Antibody variants against a Penicillium YjgF-like protein

The antibody Fv covers a surface of loops on a YjgF-like protein from Penicillium, where aromatic and aliphatic side chains lie among polar and charged ones. All structures and effects described here come from computation, not experiment.

Target sequence: MSPNFPLRTRGFSSNGPKTLVTSVQTNEAYAPFAHYSQAIKAAGQVWLSGQIPADAEGNLIKGTMAEQTQAIIQNTEAILKASGTGLERVVKVVVYVKDADVMPEFASVYDAAFPHRPARSMVEVSKLPAGVDIQVDFIAVV

Starting Fv: VH: QVQLVQSGAEVKKPGASVKVSCKAFGYDFTNYYIHWVRQAPGQGLEWVGWIYPGDGKTRYAQKFQGRVTMTRDTSISTAYMELSRLRSDDTAVYYCARSVVLQPYLFRSWGQGTMVTVSS VL: DIQMTQSPSSVSASVGDRVTIACQASQVFDGSLNWYQQRPGKAPQLLIYATSLLRSGVPSRFSGSGSGTDFTLTINSLQPEDFATYYCQQYYDGILTFGGGTKLEIK

Backbone model:
């Protein structure tokens, strides 16, 4: 048992300079439909809002899972370009689906777009925005 | 290619009703909101309400509750706005406009407008 | 309800001028602020959305900015086709409201 008198729980204050936080906007992906940004840049990273299958004008893509996945990747690429980076710099992906049985068809498009194999999670959920069947979160480095 | 074509001008007496149509072309009518916006001569834009043709649900601006009814006929891709108990200050151009589900507030396509004149 | 006050109600300007049009919300909101252009006798057209994003095909001389309750539309180097009426529009909690409009006239 250590002496009680100099026992310190070191507080973990940040003494570094304040990290710049900027929002990313582009008209090459659909506009936000709630109180969020298409992406946020901070600390050498790009944090994208959840991507759903829609075109740049916000029309939902109602088609095969492959077509929906292509739309998600297209929007993601547009936002990453506006952020100064690209698909090859994606490091984390979270896939939300209403039915996990779509994953083979999702993978048929996804795998070619992400040959560097970013870290990934998949979750089956009961509801997604606008009643879509898939939403994907992405984190990239600049 | 998206086009909204509205019915022709109407002249009505106070106390009557008017029904304006908006026929949609070039897209799946059931998957987009149709809004109605009016503009009195020399005045600004005033939102009246929306209909979602896929399920027929509506929402009206408070000012028009009880006097406006929005309907649609999906077999002919046509939306309707009916305004009852007309008075002279209902004289306006009535526009329909389309928005997408994700951005229900963005009116990217508009009809040409329908003049409704209410004169005593 | 959020009310939108536009100023000025009209402005006279010459081709080549820079013009700024203001739109003020009655309270802070987390919804969209959009701008429409209406030429005489024509339907309105979407110009700017999400405060600052230009609709495809809108010239870069148009810009939008703002936050909180104060929003602006700026037109750099006015062209003859820009003489029109401009409306801001907000959307919050299912309610849409237009500003009163700003008529931009040739001097």
């Amino acid at each position: 048992m250590s002496p009680n008198f100099p026992l310190r729980t070191r507080g973990f204050s940040s003494n570094g300079p304040k990290t710049l936080v900027t929002s990313v906007q582009t008209n090459e992906a659909y506009a936000p439909f709630a109180h969020y940004s298409q992406a946020i840049k901070a600390a050498g990273q790009v944090w994208l809002s959840g991507q759903i299958p829609a075109d740049a004008e916000g029309n939902l893509i109602k088609g095969t899972m492959a077509e929906q996945t292509q739309a998600i990747i297209q929007n993601t690429e547009a936002i990453l370009k506006a952020s100064g980076t690209g698909l090859e710099r994606v490091v984390k992906v979270v896939v939300y689906v209403k039915d996990a049985d779509v994953m083979p068809e999702f993978a048929s498009v996804y795998d070619a777009a992400f040959p560097h194999r970013p870290a990934r999670s998949m979750v089956e959920v009961s509801k997604l925005p606008a009643g879509v069947d898939i939403q994907v979160d992405f984190i990239a480095v600049v | 290619q998206v086009q909204l074509v509205q019915s022709g001008a109407e002249v009505k007496k106070p106390g009557a009703s008017v029904k304006v149509s908006c026929k949609a072309f070039g897209y799946d009518f059931t998957n987009y909101y149709i809004h109605w916006v009016r503009q009195a001569p020399g005045q600004g834009l005033e939102w009246v309400g929306w209909i979602y043709p896929g399920d027929g649900k509506t929402r009206y601006a408070q000012k028009f509750q009880g006097r406006v009814t929005m309907t649609r006929d999906t077999s002919i891709s046509t939306a309707y706005m009916e305004l009852s108990r007309l008075r002279s200050d209902d004289t306006a151009v009535y526009y329909c406009a389309r928005s997408v589900v994700l951005q229900p507030y963005l009116f990217r396509s508009w009809g040409q407008g329908t003049m409704v004149t209410v004169s005593s | 309800d959020i009310q939108m006050t536009q100023s000025p109600s009209s402005v006279s300007a010459s081709v080549g001028d820079r013009v700024t049009i203001a739109c003020q919300a009655s309270q802070v909101f987390d919804g969209s602020l959009n701008w429409y252009q209406q030429r005489p006798g024509k339907a309105p057209q979407l110009l700017i959305y999400a405060t600052s994003l230009l609709r495809s095909g809108v010239p870069s001389r148009f810009s939008g900015s703002g936050s909180g309750t104060d929003f602006t539309l700026t037109i750099n180097s006015l062209q003859p086709e820009d003489f029109a009426t401009y409306y801001c529009q907000q959307y919050y909690d299912g309610i849409l409201t237009f500003g009163g409009g700003t008529k931009l006239e040739i001097k």

Numbering is sequential along each chain, and antibody residues are marked VH or VL. Each variant is built on the reference, the best design so far, and compared with it.

The first variant is VH N31D/L102V/Q103P. In CDR-H1, N31 grazes target K62. In CDR-H3, L102 rests against target Y30, F33, I52, G58 and L60, while Q103 hydrogen-bonds to the backbone of target A31. The variant is predicted to bind far more weakly than the start. It has no reliable modelled pose, and the individual effects cannot be separated.

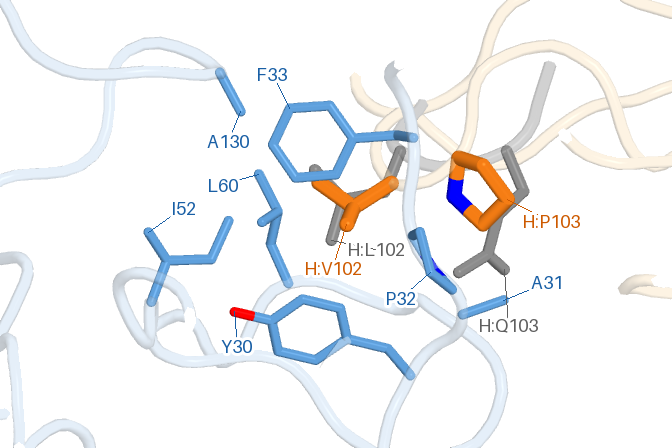
VH L102V/Q103P is shown near target Y30, A31, F33 and I52, with old side chains gray, new ones orange and target residues blue. These views use one predicted model apiece and draw its polar contacts as dashes; the text follows the consensus of the predictions, so the two can differ.

VH N31D alone alters the residue that brushes target K62. It is predicted to boost binding and becomes the reference. The aspartate forms a salt bridge with K62, so charge pairing probably explains the gain. This also points to the CDR-H3 replacements as the source of the preceding loss.

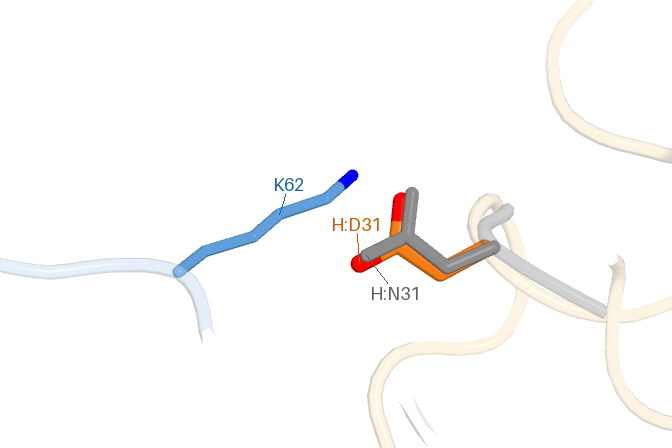
VH N31D is shown with target K62.

VH D31N/L102I/Q103G changes that salt-bridging aspartate, the leucine against the target's hydrophobic patch, and the glutamine bonded to target A31. Together they are predicted to diminish binding greatly, and no dependable complex emerges. Losing the charge probably contributes, but the share of each CDR-H3 replacement is unclear.

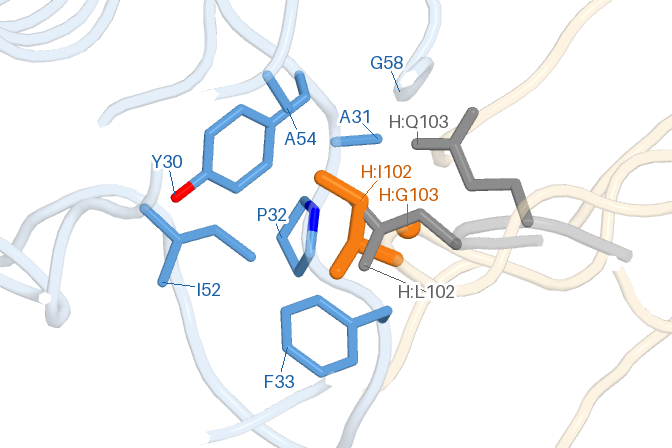
VH L102I/Q103G is shown near target Y30, A31, F33 and I52.

VH L102V shortens a side chain that, in the reference, contacts target Y30, F33, I52 and G58. Binding is predicted to be much weaker. The valine cannot be placed with confidence, but with one carbon fewer it may fail to fill the space against this patch.

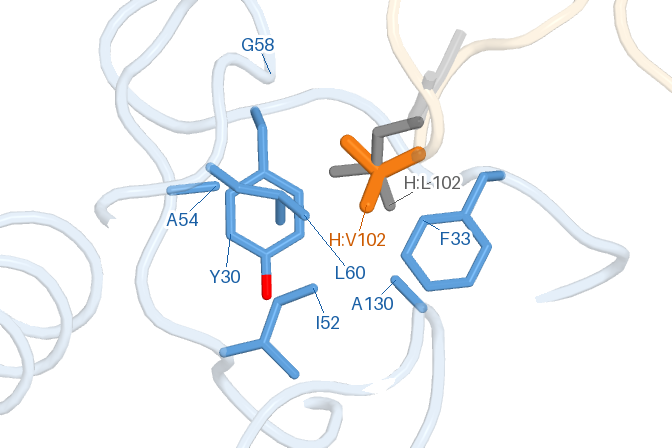
VH L102V is shown among target Y30, F33, I52 and G58.

VH L102R puts arginine in place of the same patch-contacting leucine. This is predicted to be very harmful, leaving the pose uncertain. A long, charged side chain is probably costly to bury among largely nonpolar groups.

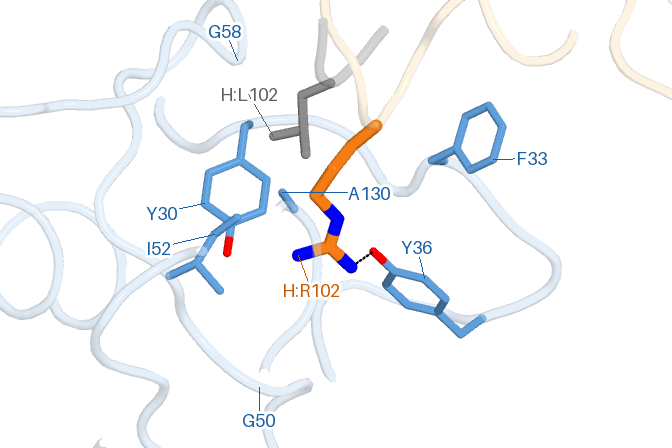
VH L102R is shown with target Y30, F33, Y36 and I52.

VL D30T/L53Y/L54I spans two loops. In CDR-L1, D30 lies against target H35 and hydrogen-bonds to it. In CDR-L2, L53 contacts target Q25, and L54 bonds through its backbone to target N27. The variant is predicted to bind much worse. Without a trustworthy pose, the loss cannot be traced to any one replacement.

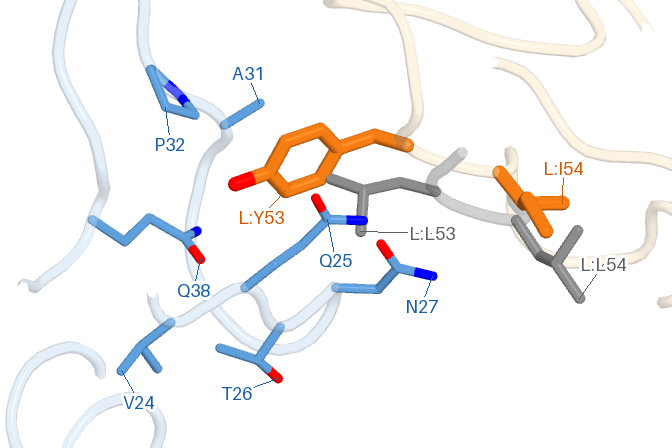
VL L53Y/L54I is shown near target Q25, T26 and N27.

The next variant combines VH L102I/Q103G with VL D93E. The original VH residues meet the target's hydrophobic patch and A31 backbone, whereas VL D93, in CDR-L3, makes no consistent contact. The combination is predicted to bind far more weakly, and its placement is unresolved. Because VH D31 is retained here, the shared VH pair comes under suspicion. Glycine could remove a hydrogen bond and loosen the loop, although it is not tested alone.

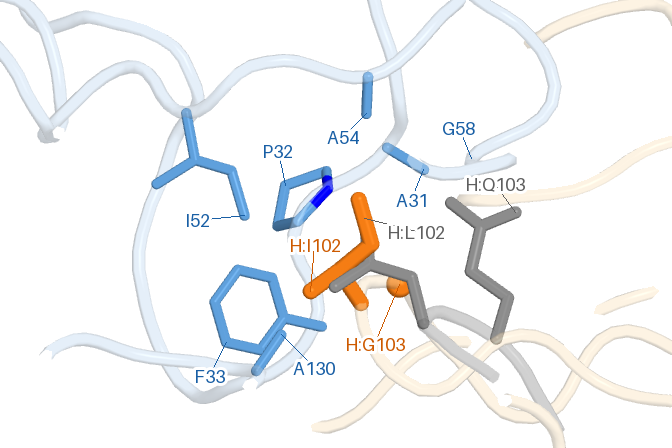
VH L102I/Q103G is shown beside target A31, P32, F33 and I52.

VH V100T/L102V/L106A lies wholly within CDR-H3. V100 sits against target G58 and N59, L102 covers the hydrophobic patch, and L106 has no stable target partner. These replacements are predicted to diminish binding sharply, with no convincing pose. L102V causes a large loss by itself and could account for this one, so the other two cannot be judged.

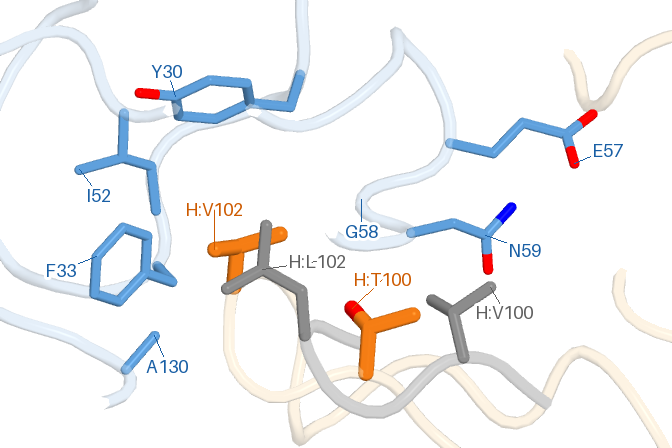
VH V100T/L102V is shown with target Y30, F33, I52, G58 and N59.

VL L53D exchanges the leucine lying against target Q25 for an acid. The Fv is predicted to bind far worse, and its contacts cannot be assigned. A short carboxylate would plausibly offer less packing surface and be harder to strip of water.

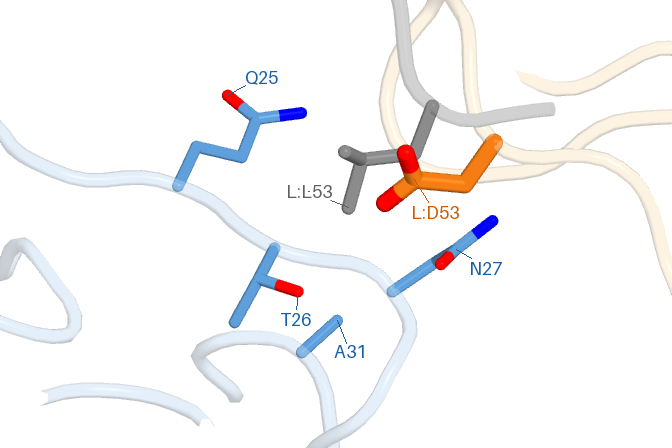
VL L53D is shown near target Q25, T26 and N27.

VH L102I swaps the leucine against target Y30, F33, I52 and G58 for its isomer. This variant is predicted to bind more tightly, and the replacement joins VH N31D in the reference. Isoleucine touches the same residues, so the contacts do not explain the gain, though its shape may fit better at equal volume. The earlier losses with VH L102I/Q103G now point more toward the glycine.

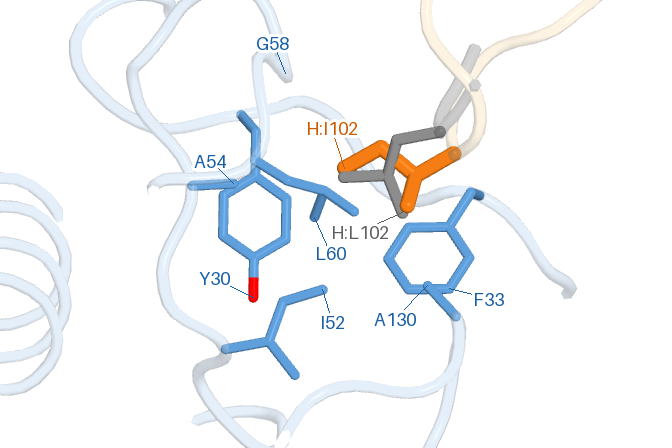
VH L102I is shown among target Y30, F33, I52 and G58.

VH Q103E converts the amide bonded to the target A31 backbone into a carboxylate. The replacement is predicted to be harmful. Glutamate loses the hydrogen bond and only skims target A31 and E57. It probably cannot donate the bond as glutamine does, and E57 may repel it.

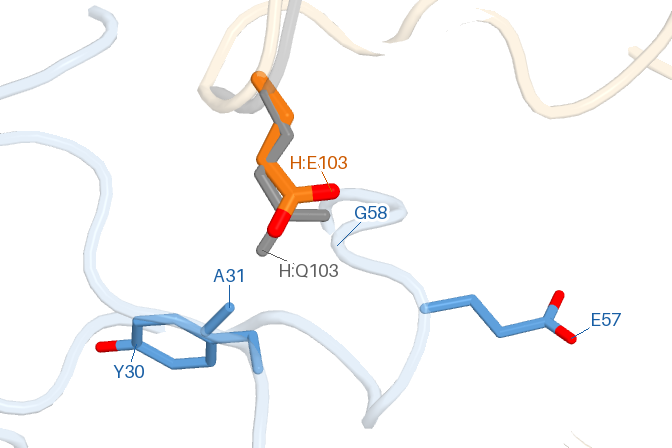
VH Q103E is shown with target A31 and E57.

VL L53Y places an aromatic ring where the reference leucine contacts target Q25 and T26. It is predicted to bind worse. Yet tyrosine keeps those neighbors, reaches target A31, P32 and Q38, and hydrogen-bonds to Q38, while VL S52 gains a backbone hydrogen bond with target Q25. These contacts do not explain the loss, although accommodating the larger ring may carry a cost.

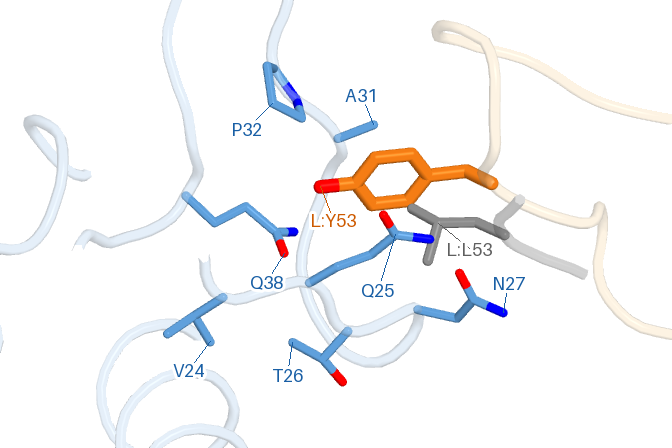
VL L53Y is shown near target Q25, T26, A31, P32 and Q38.

VL L53G removes the side chain resting on target Q25 and T26. This is predicted to diminish binding severely. Only a faint contact with Q25 remains, suggesting that lost packing, perhaps with added flexibility, is responsible. Leucine thus outranks aspartate, tyrosine and glycine here.

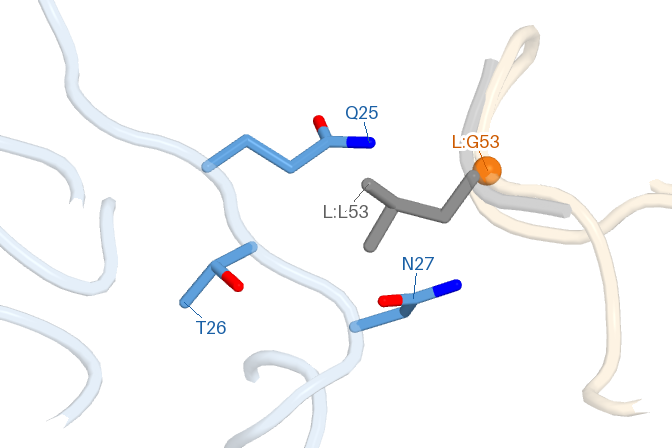
VL L53G is shown beside target Q25, T26 and N27.

Another variant combines VH V100T/Y105D with VL D30I. VH V100 contacts target G58 and N59, VH Y105 in CDR-H3 hydrogen-bonds to the target P32 backbone, and VL D30 both touches and bonds to target H35. The set is predicted to be helpful and becomes the reference. VH T100 stays against target G58 and gains a hydrogen bond to its backbone. VH D105 makes no persistent contact, and VL I30 lies against target H35 without the former bond. The threonine hydroxyl and the nonpolar contact may outweigh the lost bonds, but no replacement can be credited individually.

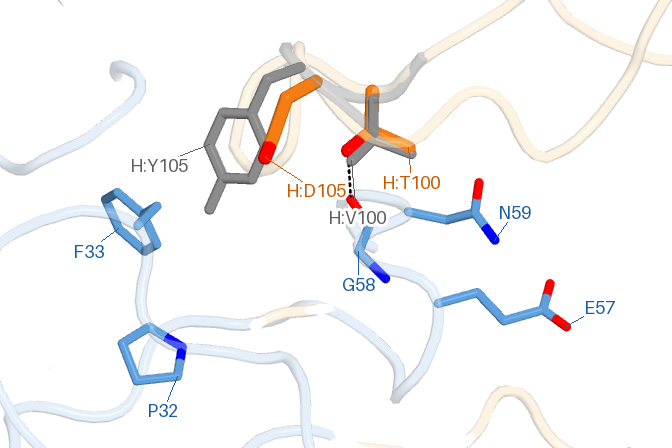
VH V100T/Y105D is shown with target P32, G58 and N59.

The best design overall carries VH N31D/V100T/L102I/Y105D and VL D30I. It has a confidently modelled interface and is predicted to bind far more tightly than the start.

Final Fv: VH: QVQLVQSGAEVKKPGASVKVSCKAFGYDFTDYYIHWVRQAPGQGLEWVGWIYPGDGKTRYAQKFQGRVTMTRDTSISTAYMELSRLRSDDTAVYYCARSTVIQPDLFRSWGQGTMVTVSS VL: DIQMTQSPSSVSASVGDRVTIACQASQVFIGSLNWYQQRPGKAPQLLIYATSLLRSGVPSRFSGSGSGTDFTLTINSLQPEDFATYYCQQYYDGILTFGGGTKLEIK

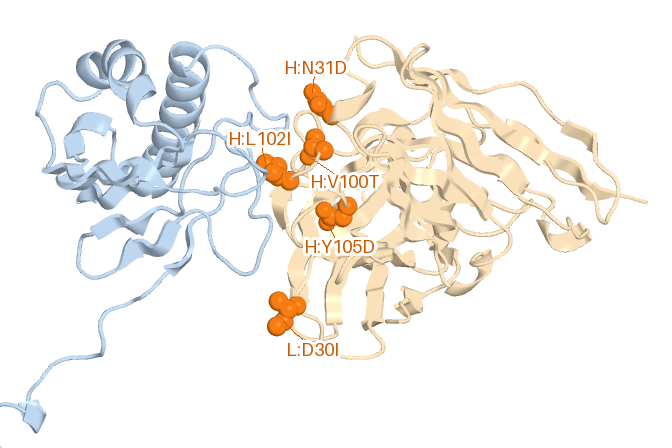
The final complex is shown with the target pale blue, the Fv pale orange and side chains that differ from the start as orange spheres.

For this target, the predictions favor an aliphatic side chain at VH 102, isoleucine ahead of leucine, against target Y30, F33, I52 and G58. They also favor aspartate at VH 31 opposite target K62, and leucine at VL 53 against target Q25 and T26. VH T100, VH D105 and VL I30 are supported only as a set. Glutamine is preferred to glutamate at VH 103, although its bond to target A31 is not among the final contacts. Unchanged residues complete the interface: VH Y32 and R108 meet target N59 and E57, and VL Y49, S52 and L54 meet target A31, Q25 and N27, respectively.

The predictions argue against valine or arginine at VH 102, and against aspartate, glycine or, less severely, tyrosine at VL 53. Proline and glycine at VH 103 are also suspect, though they appear only alongside other replacements.